Biochemist: Our target is an immunity MXAN-0049 domain-containing protein from Cystobacterineae.

Its sequence is: MFVEGKPVPDPGPLKTKPFHHGEERTFTVANADRTPIANEQVARAFREFAPDDVQLFPVEVEGTPERYYIVNATRSFKCVDEKNSREVQVYPSDGAVPERVGEYRSISGLRIDTSKIENARVFRPMGWEVALIVSEEIKARIERIGNTGVYFNRVTGPHASNEG

The starting minibinder, 92 residues long, is: SLSLEDFSEEEKKELKLLFIAGSAISLFQAKKALGDDDVEPIDLEPKYDKDGGLKVIVFRIIRSKGKLYLVTAEAVKKGKTNKITIEIEEIN

The predicted pose of the binder on its target:
């Protein structure tokens, strides 16, 4: 079998945050674009709890009976709570990246203003799409299914004393 | 193979989904096939094409247990389904 064998520049490490790379998982986050890949059980949870918030794109892998789905969150809100997030930095007007002025550069201790999200159960914060936000019901179902490549951080309520 | 500029905006959206699926599945299946949960990703490159449907060929280089592998994932849109074929070849 021939492929050209050209090395491919990794498109991700300078533009994406590190992910948890899990073993074989029921749910994980792909390196590019931070889009989740789900098995049938996890996809059903999204379909049950948030049918209007996601698109599920089936993926069939030859030689493998398991079905996977790309989970595409279709809703986005201007909902970053800048006052209650632990730290929010934006690109400055006099910085090296004038085309990005006003965009979020970093957010730690992310908090969401729930008055801005309507009744959405799955969404991305506008301007901080590296974060995928899910409702507690979806989180609980994914944790009950188990063997996932992701962990969850709370984005509502007070910060715990051990939160960074 | 075609450059991304040769596609409509709608086709680019679908190619992006195929690339995401191919890149993620290539890593999952490589870990499974090699019996190595600590696979190190090194490089990733797509090639785009249109042959009876939209296609992305994902070329991924990984290291597993000190050896290098080329993982090739061909991702094809077939109707409402994305079909992926994986090949793995040791290159060092």
């Amino acid at each position: 079998m021939f492929v050209e064998g050209k090395p491919v520049p990794d498109p991700g490490p300078l533009k994406t945050k590190p992910f948890h790379h899990g073993e074989e998982r029921t749910f994980t986050v792909a390196n590019a674009d931070r889009t989740p890949i789900a098995n049938e059980q996890v996809a059903r949870a999204f379909r049950e709890f948030a049918p209007d918030d996601v698109q599920l794109f089936p993926v069939e892998v030859e030689g493998t009976p398991e079905r996977y789905y790309i989970v595409n969150a279709t809703r986005s809100f201007k909902c970053v709570d800048e006052k209650n997030s632990r730290e929010v930095q934006v690109y400055p007007s006099d910085g090296a990246v004038p085309e990005r002025v006003g965009e979020y550069r970093s957010i730690s201790g992310l908090r969401i203003d729930t008055s801005k999200i309507e009744n959405a159960r799955v969404f991305r914060p506008m301007g901080w799409e590296v974060a995928l936000i899910v409702s507690e019901e979806i989180k609980a179902r994914i944790e009950r299914i188990g063997n996932t490549g992701v962990y969850f951080n709370r984005v509502t309520g007070p910060h715990a004393s051990n939160e960074g | 193979s075609l450059s991304l500029e040769d596609f409509s905006e709608e086709e680019k959206k679908e190619l992006k989904l195929l690339f995401i699926a191919g890149s993620a599945i290539s890593l999952f299946q490589a870990k499974k096939a090699l019996g190595d949960d600590d696979v190190e990703p090194i490089d990733l490159e797509p090639k785009y094409d249109k042959d009876g449907g939209l296609k992305v060929i994902v070329f991924r280089i990984i290291r597993s247990k000190g050896k290098l592998y080329l993982v090739t994932a061909e991702a094809v849109k077939k109707g409402k389904t994305n079909k992926i074929t994986i090949e793995i070849e040791e290159i060092n």

What does the site look like?

Structural biologist: It consists of strands and their flanking loops. The binder's first helix covers hydrophobic target residues, including I37, F57, V59 and I70, while its fourth strand pairs with the target backbone at P58, E60 and E62. All structures and outcomes here are computed, not measured.

Biochemist: What happens in the first round, with binder mutations A21L, K32R, D43I and F59A?

Structural biologist: Together they are expected to hurt. In the first helix, A21 rests against target I70 and K32 forms a salt bridge with target E24; the two strand positions have no stable partner on the target. The variant cannot be placed reliably, so the cause stays open.

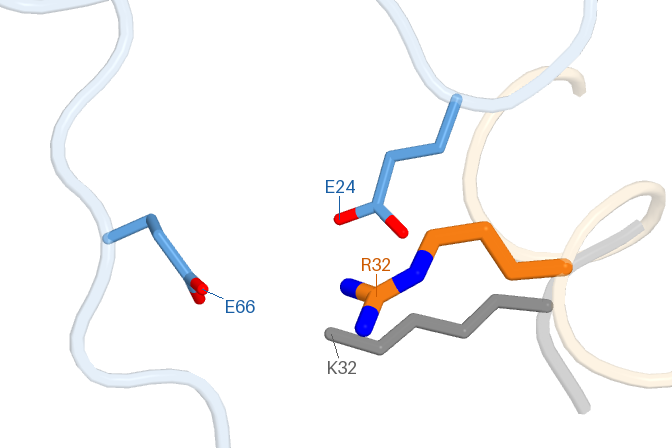
K32R is overlaid on the earlier pose near target E24 and E66, with the old side chain gray, the new one orange and target residues blue. These views use one predicted model apiece and draw its polar contacts as dashes; some don't hold up in repeat predictions, and the text doesn't count them.

Biochemist: And L70F, in the third strand?

Structural biologist: It is predicted to weaken binding greatly. L70 makes no consistent target contact and the variant's placement is uncertain, so the contacts offer no explanation.

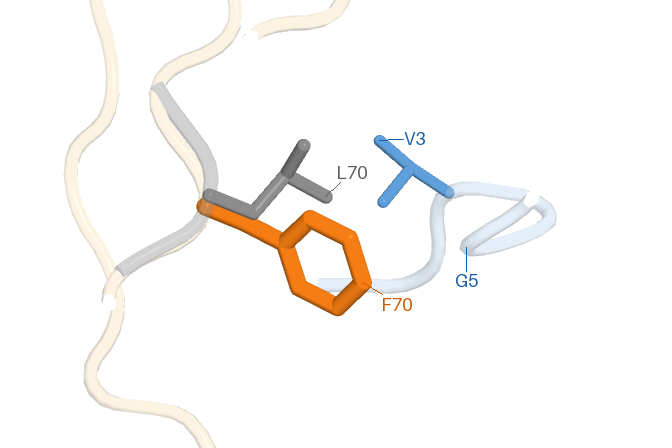
L70F is overlaid on the earlier pose near target V3 and G5.

Biochemist: What about L17Y, F28T, D37Y and I61Q together?

Structural biologist: That variant is predicted to bind far more weakly, with no dependable binding geometry. Originally L17 meets target F57, and F28 meets target T28 and I37. Disturbing that packing is a plausible cause, though no mutation is isolated.

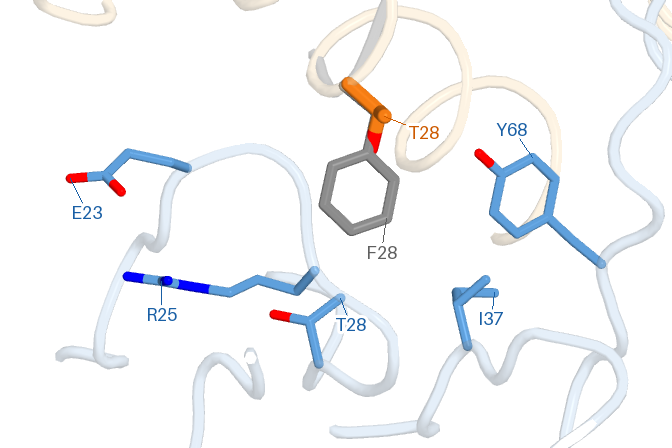
F28T is overlaid on the earlier pose near target T28, I37 and Y68.

Biochemist: How does I25T fare?

Structural biologist: It is expected to hurt badly, so the start remains the best design so far. I25 reaches from the helix to target V59 and V61. Smaller, polar threonine probably suits those valines poorly, but there is no trustworthy pose to inspect.

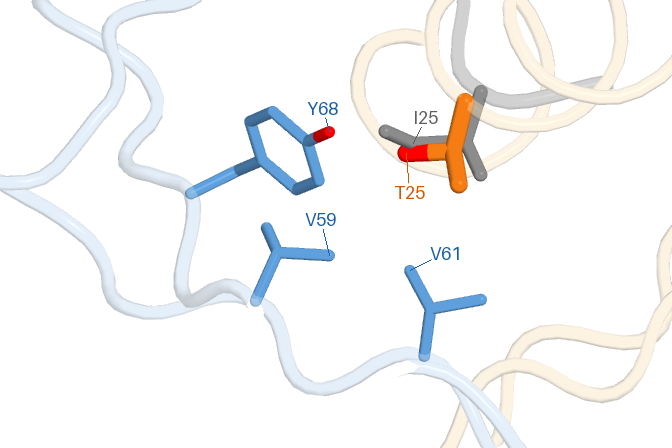
I25T is overlaid on the earlier pose near target V59, V61 and Y68.

Biochemist: What does N82I do in the fourth strand?

Structural biologist: It is predicted to strengthen binding greatly and is carried forward. The asparagine side chain's hydrogen bond to the backbone of target P58 goes, but backbone pairing with target P58 and E60 persists, as does packing against target V59. Isoleucine favors strands and is likely a better neighbor for valine. The binder also shifts, bringing T81 against target E60 and letting the G35 backbone hydrogen-bond to target H21.

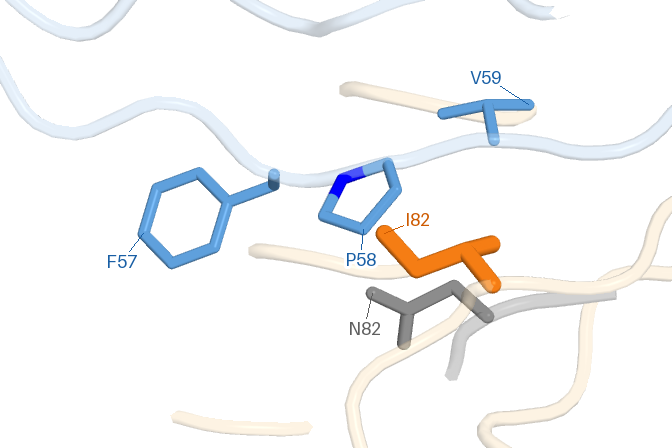
N82I appears near target F57, P58 and V59, with the old binder overlaid on the new pose.

Biochemist: On that background, what about I20A?

Structural biologist: Binding is predicted to weaken. I20 lies against target T35, which alanine hardly reaches. The binder moves, and I25 and Q29 both lose target V61, suggesting that the longer side chain helps seat the helix.

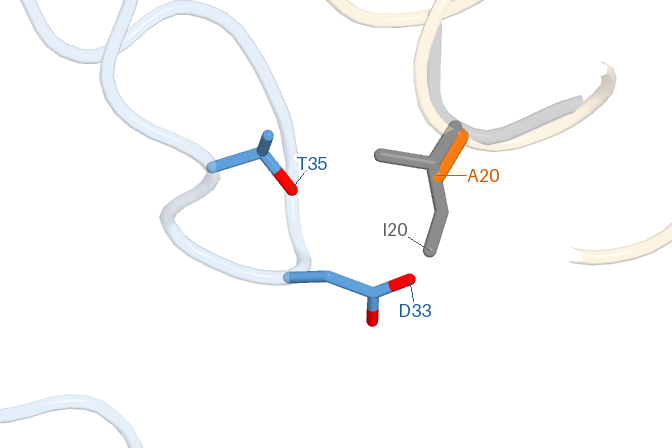
I20A is shown with target D33 and T35.

Biochemist: And D37I, in a loop?

Structural biologist: It is expected to hurt. In the best design so far, D37 forms a salt bridge with target R25, which isoleucine cannot do. The pose shifts and gains some packing, but loses other contacts, including K32's bridge to target E24.

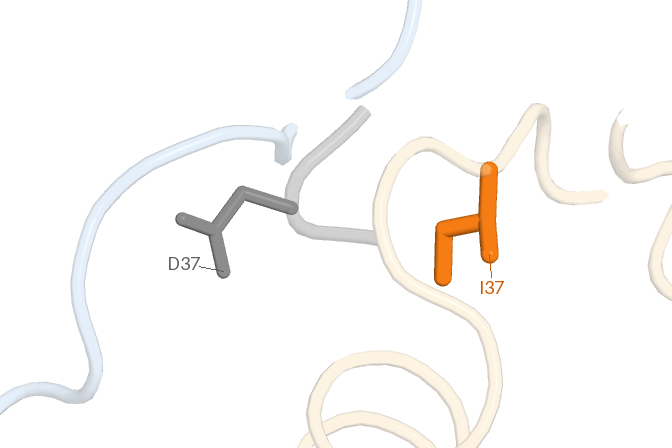
D37I is shown with the old binder overlaid on the new pose.

Biochemist: What about D38Y next door?

Structural biologist: This variant is predicted to bind much more weakly. Neither side chain holds a steady target contact, yet F28 loses target R25 and I37, and K32 loses its salt bridge. The bulky ring may act indirectly, by rearranging the loop.

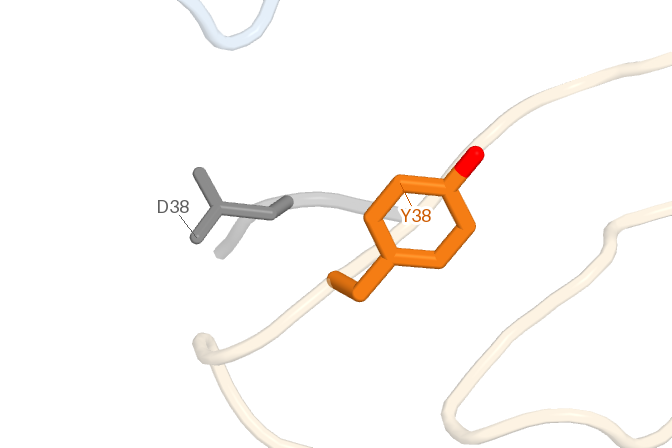
D38Y is shown with the old binder overlaid on the new pose.

Biochemist: Suppose A24M, D38V, I82Q and K83R come together?

Structural biologist: They are expected to hurt severely, and no reliable pose emerges. Beforehand, A24 sits against target I37, I82 against target V59, and K83 pairs with target E60. Crowding at position 24 or added polarity at 82 could contribute, but the effects cannot be separated.

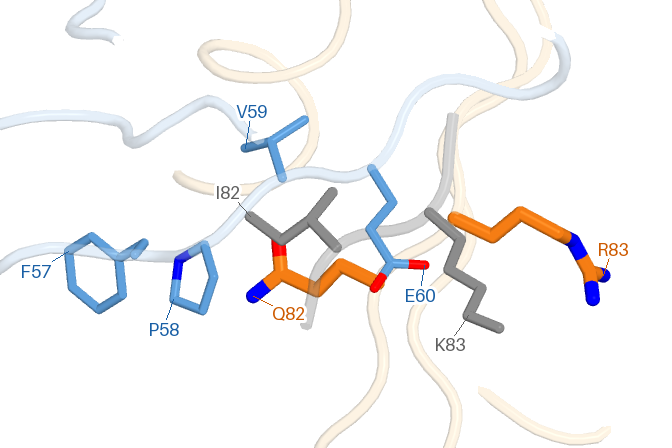
I82Q and K83R are overlaid on the earlier pose near target P58, V59 and E60.

Biochemist: And D38N alone?

Structural biologist: Predicted binding is essentially unchanged, and the variant is set aside. Asparagine also lacks a stable target partner, though T81 gains a hydrogen bond to target R67. This suggests tyrosine's problem is bulk more than lost charge.

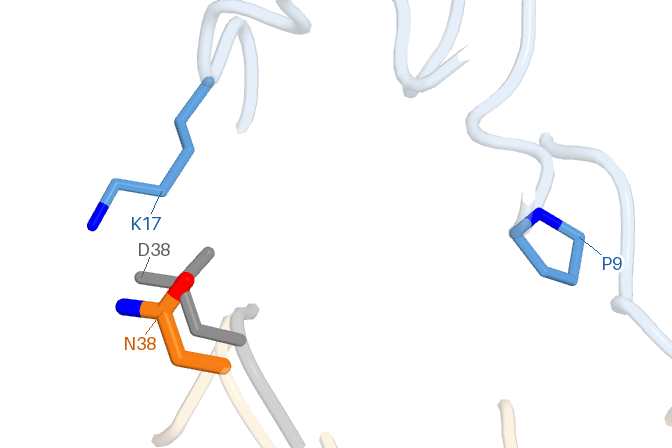
D38N is shown with target P9 and K17.

Biochemist: What comes of combining I20K, K31R, A33L and D38N?

Structural biologist: The variant is predicted to bind far more tightly and becomes the best design so far. K20 preserves packing on target T35 and adds a salt bridge to target D33. R31 hydrogen-bonds to target T28 and the backbone of target V29, where lysine has no steady contact. L33 only grazes target H21, and N38 remains unengaged.

Elsewhere, S23 and R60 gain hydrogen bonds to target N31, while I25 loses target V61 and G35 loses target H21. The new polar contacts plausibly drive the gain, but this round cannot divide the credit.

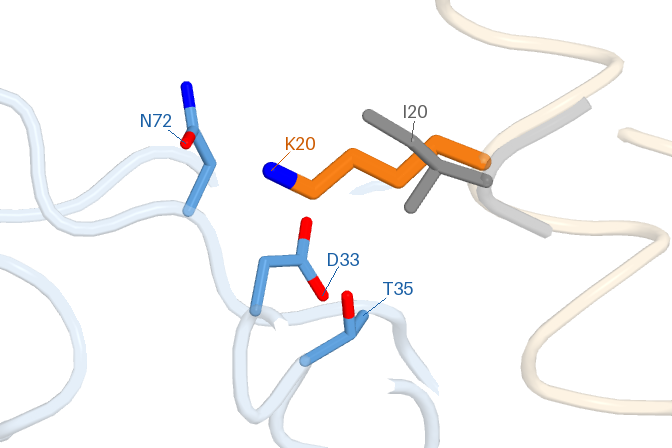
I20K is shown with target D33, T35 and N72.

Biochemist: From there, what does S23D do?

Structural biologist: It is predicted to weaken binding. Aspartate still hydrogen-bonds to target N31 and also packs against it, but R60 loses its bond there and L27 leaves target A30. A larger, charged group may unsettle its neighbors.

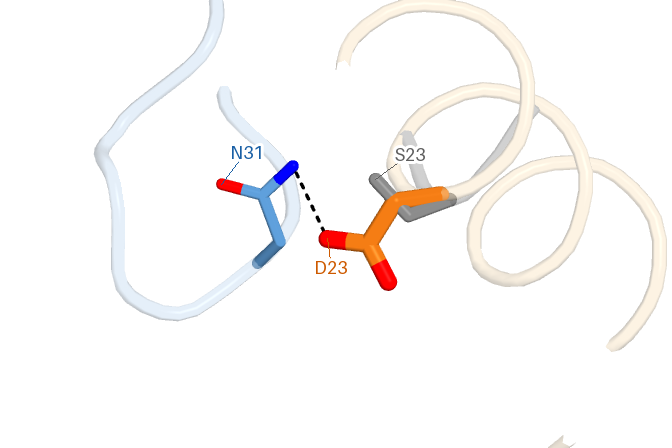
S23D is shown with target N31.

Biochemist: How about F28E, L33R, K80D and I86L?

Structural biologist: The set is expected to hurt greatly, leaving the binder's position unresolved. F28 nestles among target T28, I37 and Y68, whereas the other three only brush the target. Putting a charge in that largely nonpolar patch is the likeliest cause, though unproven.

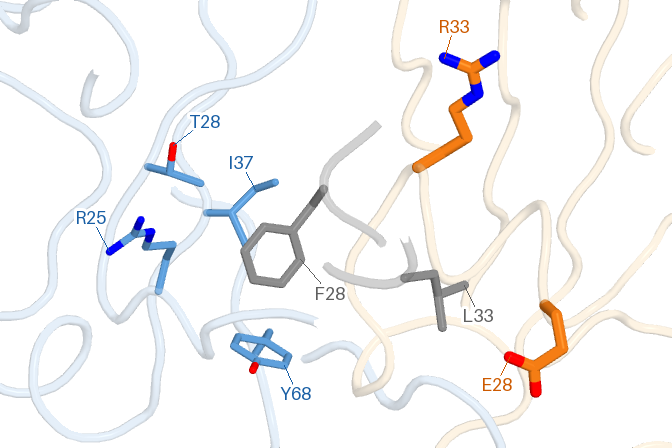
F28E and L33R are overlaid on the earlier pose near target R25, T28, I37 and Y68.

Biochemist: What happens with R31K?

Structural biologist: Predicted binding weakens sharply. Lysine keeps the charge but loses the hydrogen bonds to target T28 and V29. This reversal isolates R31 as an important contributor, probably through its reach and its several hydrogen-bond donors.

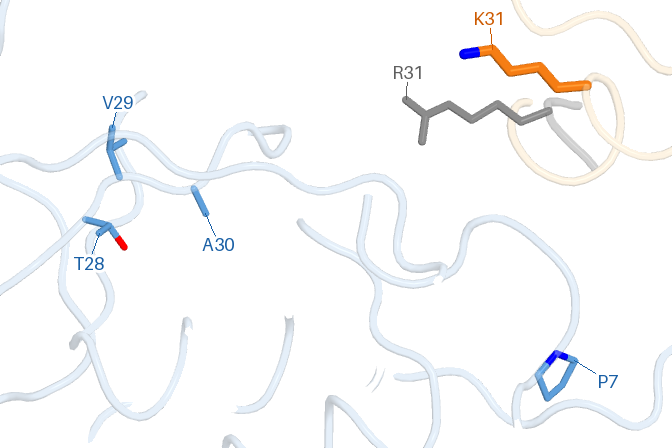
R31K is shown with target T28, V29 and A30.

Biochemist: And K32L?

Structural biologist: That is expected to hurt a great deal. K32 has a salt bridge to target E24 and a backbone hydrogen bond with target G22. Leucine merely skims that loop and the binder adopts a different pose, suggesting that lysine anchors this end of the helix.

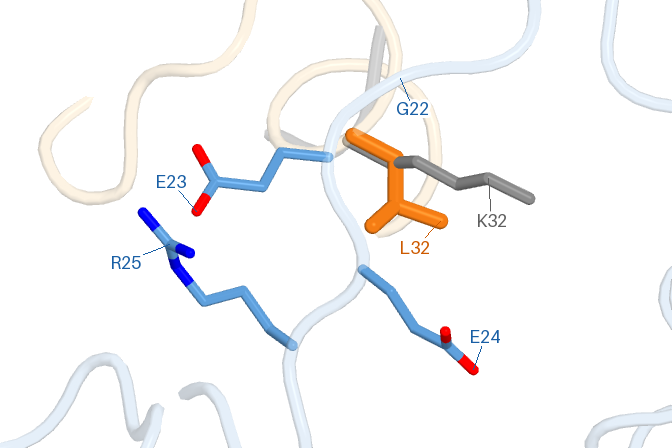
K32L appears near target G22, E23, E24 and R25, with the old binder overlaid on the new pose.

Biochemist: What about L27I?

Structural biologist: The variant is predicted to bind more weakly. Both isomers touch target A30, but R60 loses target N31, despite new contacts for K20 and I25. Branching near the backbone may suit this helix position less well, though the contacts are inconclusive.

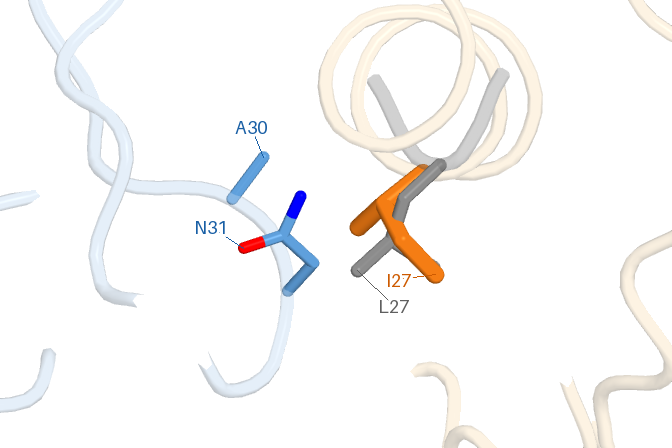
L27I is shown with target A30 and N31.

Biochemist: How does F28L fare?

Structural biologist: It is predicted to weaken binding substantially. Leucine retains target Y68 but loses target T28 and I37, and the binder shifts. Hydrophobicity alone seems insufficient; the broad ring probably spans the patch.

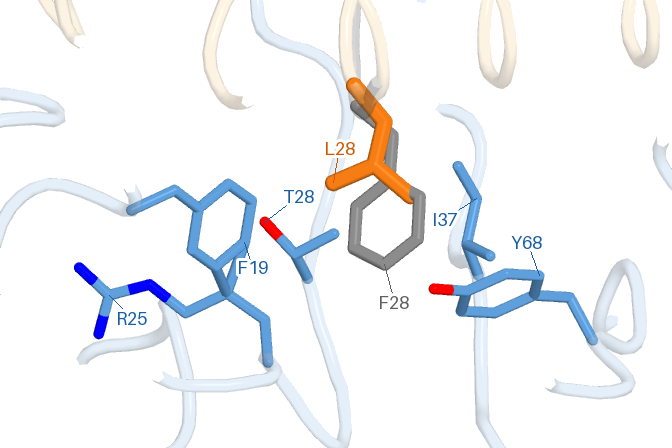
F28L is shown with target T28, I37 and Y68.

Biochemist: And L17M?

Structural biologist: It is expected to hurt considerably. Methionine still meets target F57, but farther along the helix S23 loses target N31, Q29 loses target V61, and R31 loses target V29. Leucine's less flexible shape may position the helix better.

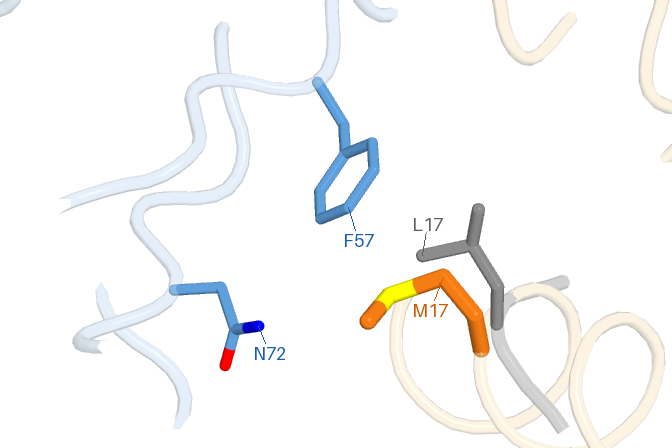
L17M is shown with target F57 and N72.

Biochemist: Which design comes out best overall?

Structural biologist: The one carrying I20K, K31R, A33L, D38N and N82I, which is predicted to bind far more tightly than the start, with a confidently modelled interface.

Its sequence is: SLSLEDFSEEEKKELKLLFKAGSAISLFQARKLLGDDNVEPIDLEPKYDKDGGLKVIVFRIIRSKGKLYLVTAEAVKKGKTIKITIEIEEIN

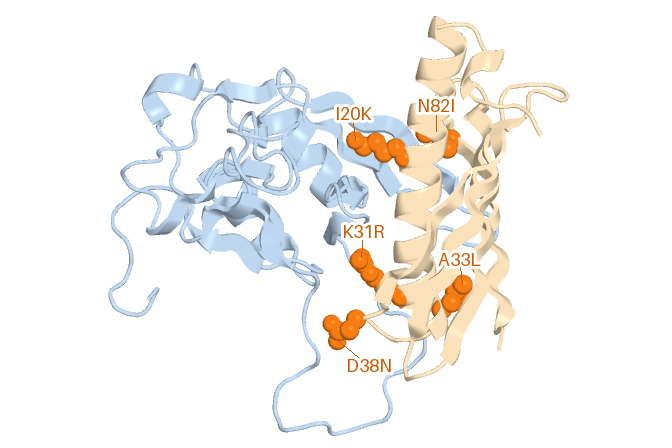
The final complex shows the target in pale blue and the binder in pale orange, with side chains that differ from the start as orange spheres.

Biochemist: So what does this target want from a binder?

Structural biologist: The predictions favor a helix with a closely fitted hydrophobic face: leucine at 17 against target F57, isoleucine at 25 against target I37 and V59, leucine at 27 against target A30, and phenylalanine at 28 across target T28, I37 and Y68. Alongside, they favor a strand paired with the target backbone, with hydrophobic I82 beside target V59.

Around that core, they favor matched polar partners: arginine at 31 for target T28 and V29, lysine at 32 for target E24, aspartate at 37 for target R25, and a small serine at 23 for target N31. Lysine at 20 complements target D33, although its contribution is never isolated.

They disfavor shrinking the core side chains or making them polar, replacing salt bridges with hydrophobic residues, and adding aromatic bulk at binder positions 38 or 70. Even conservative swaps at 17, 27 and 31 weaken predicted binding, so shape appears to matter along with chemical class.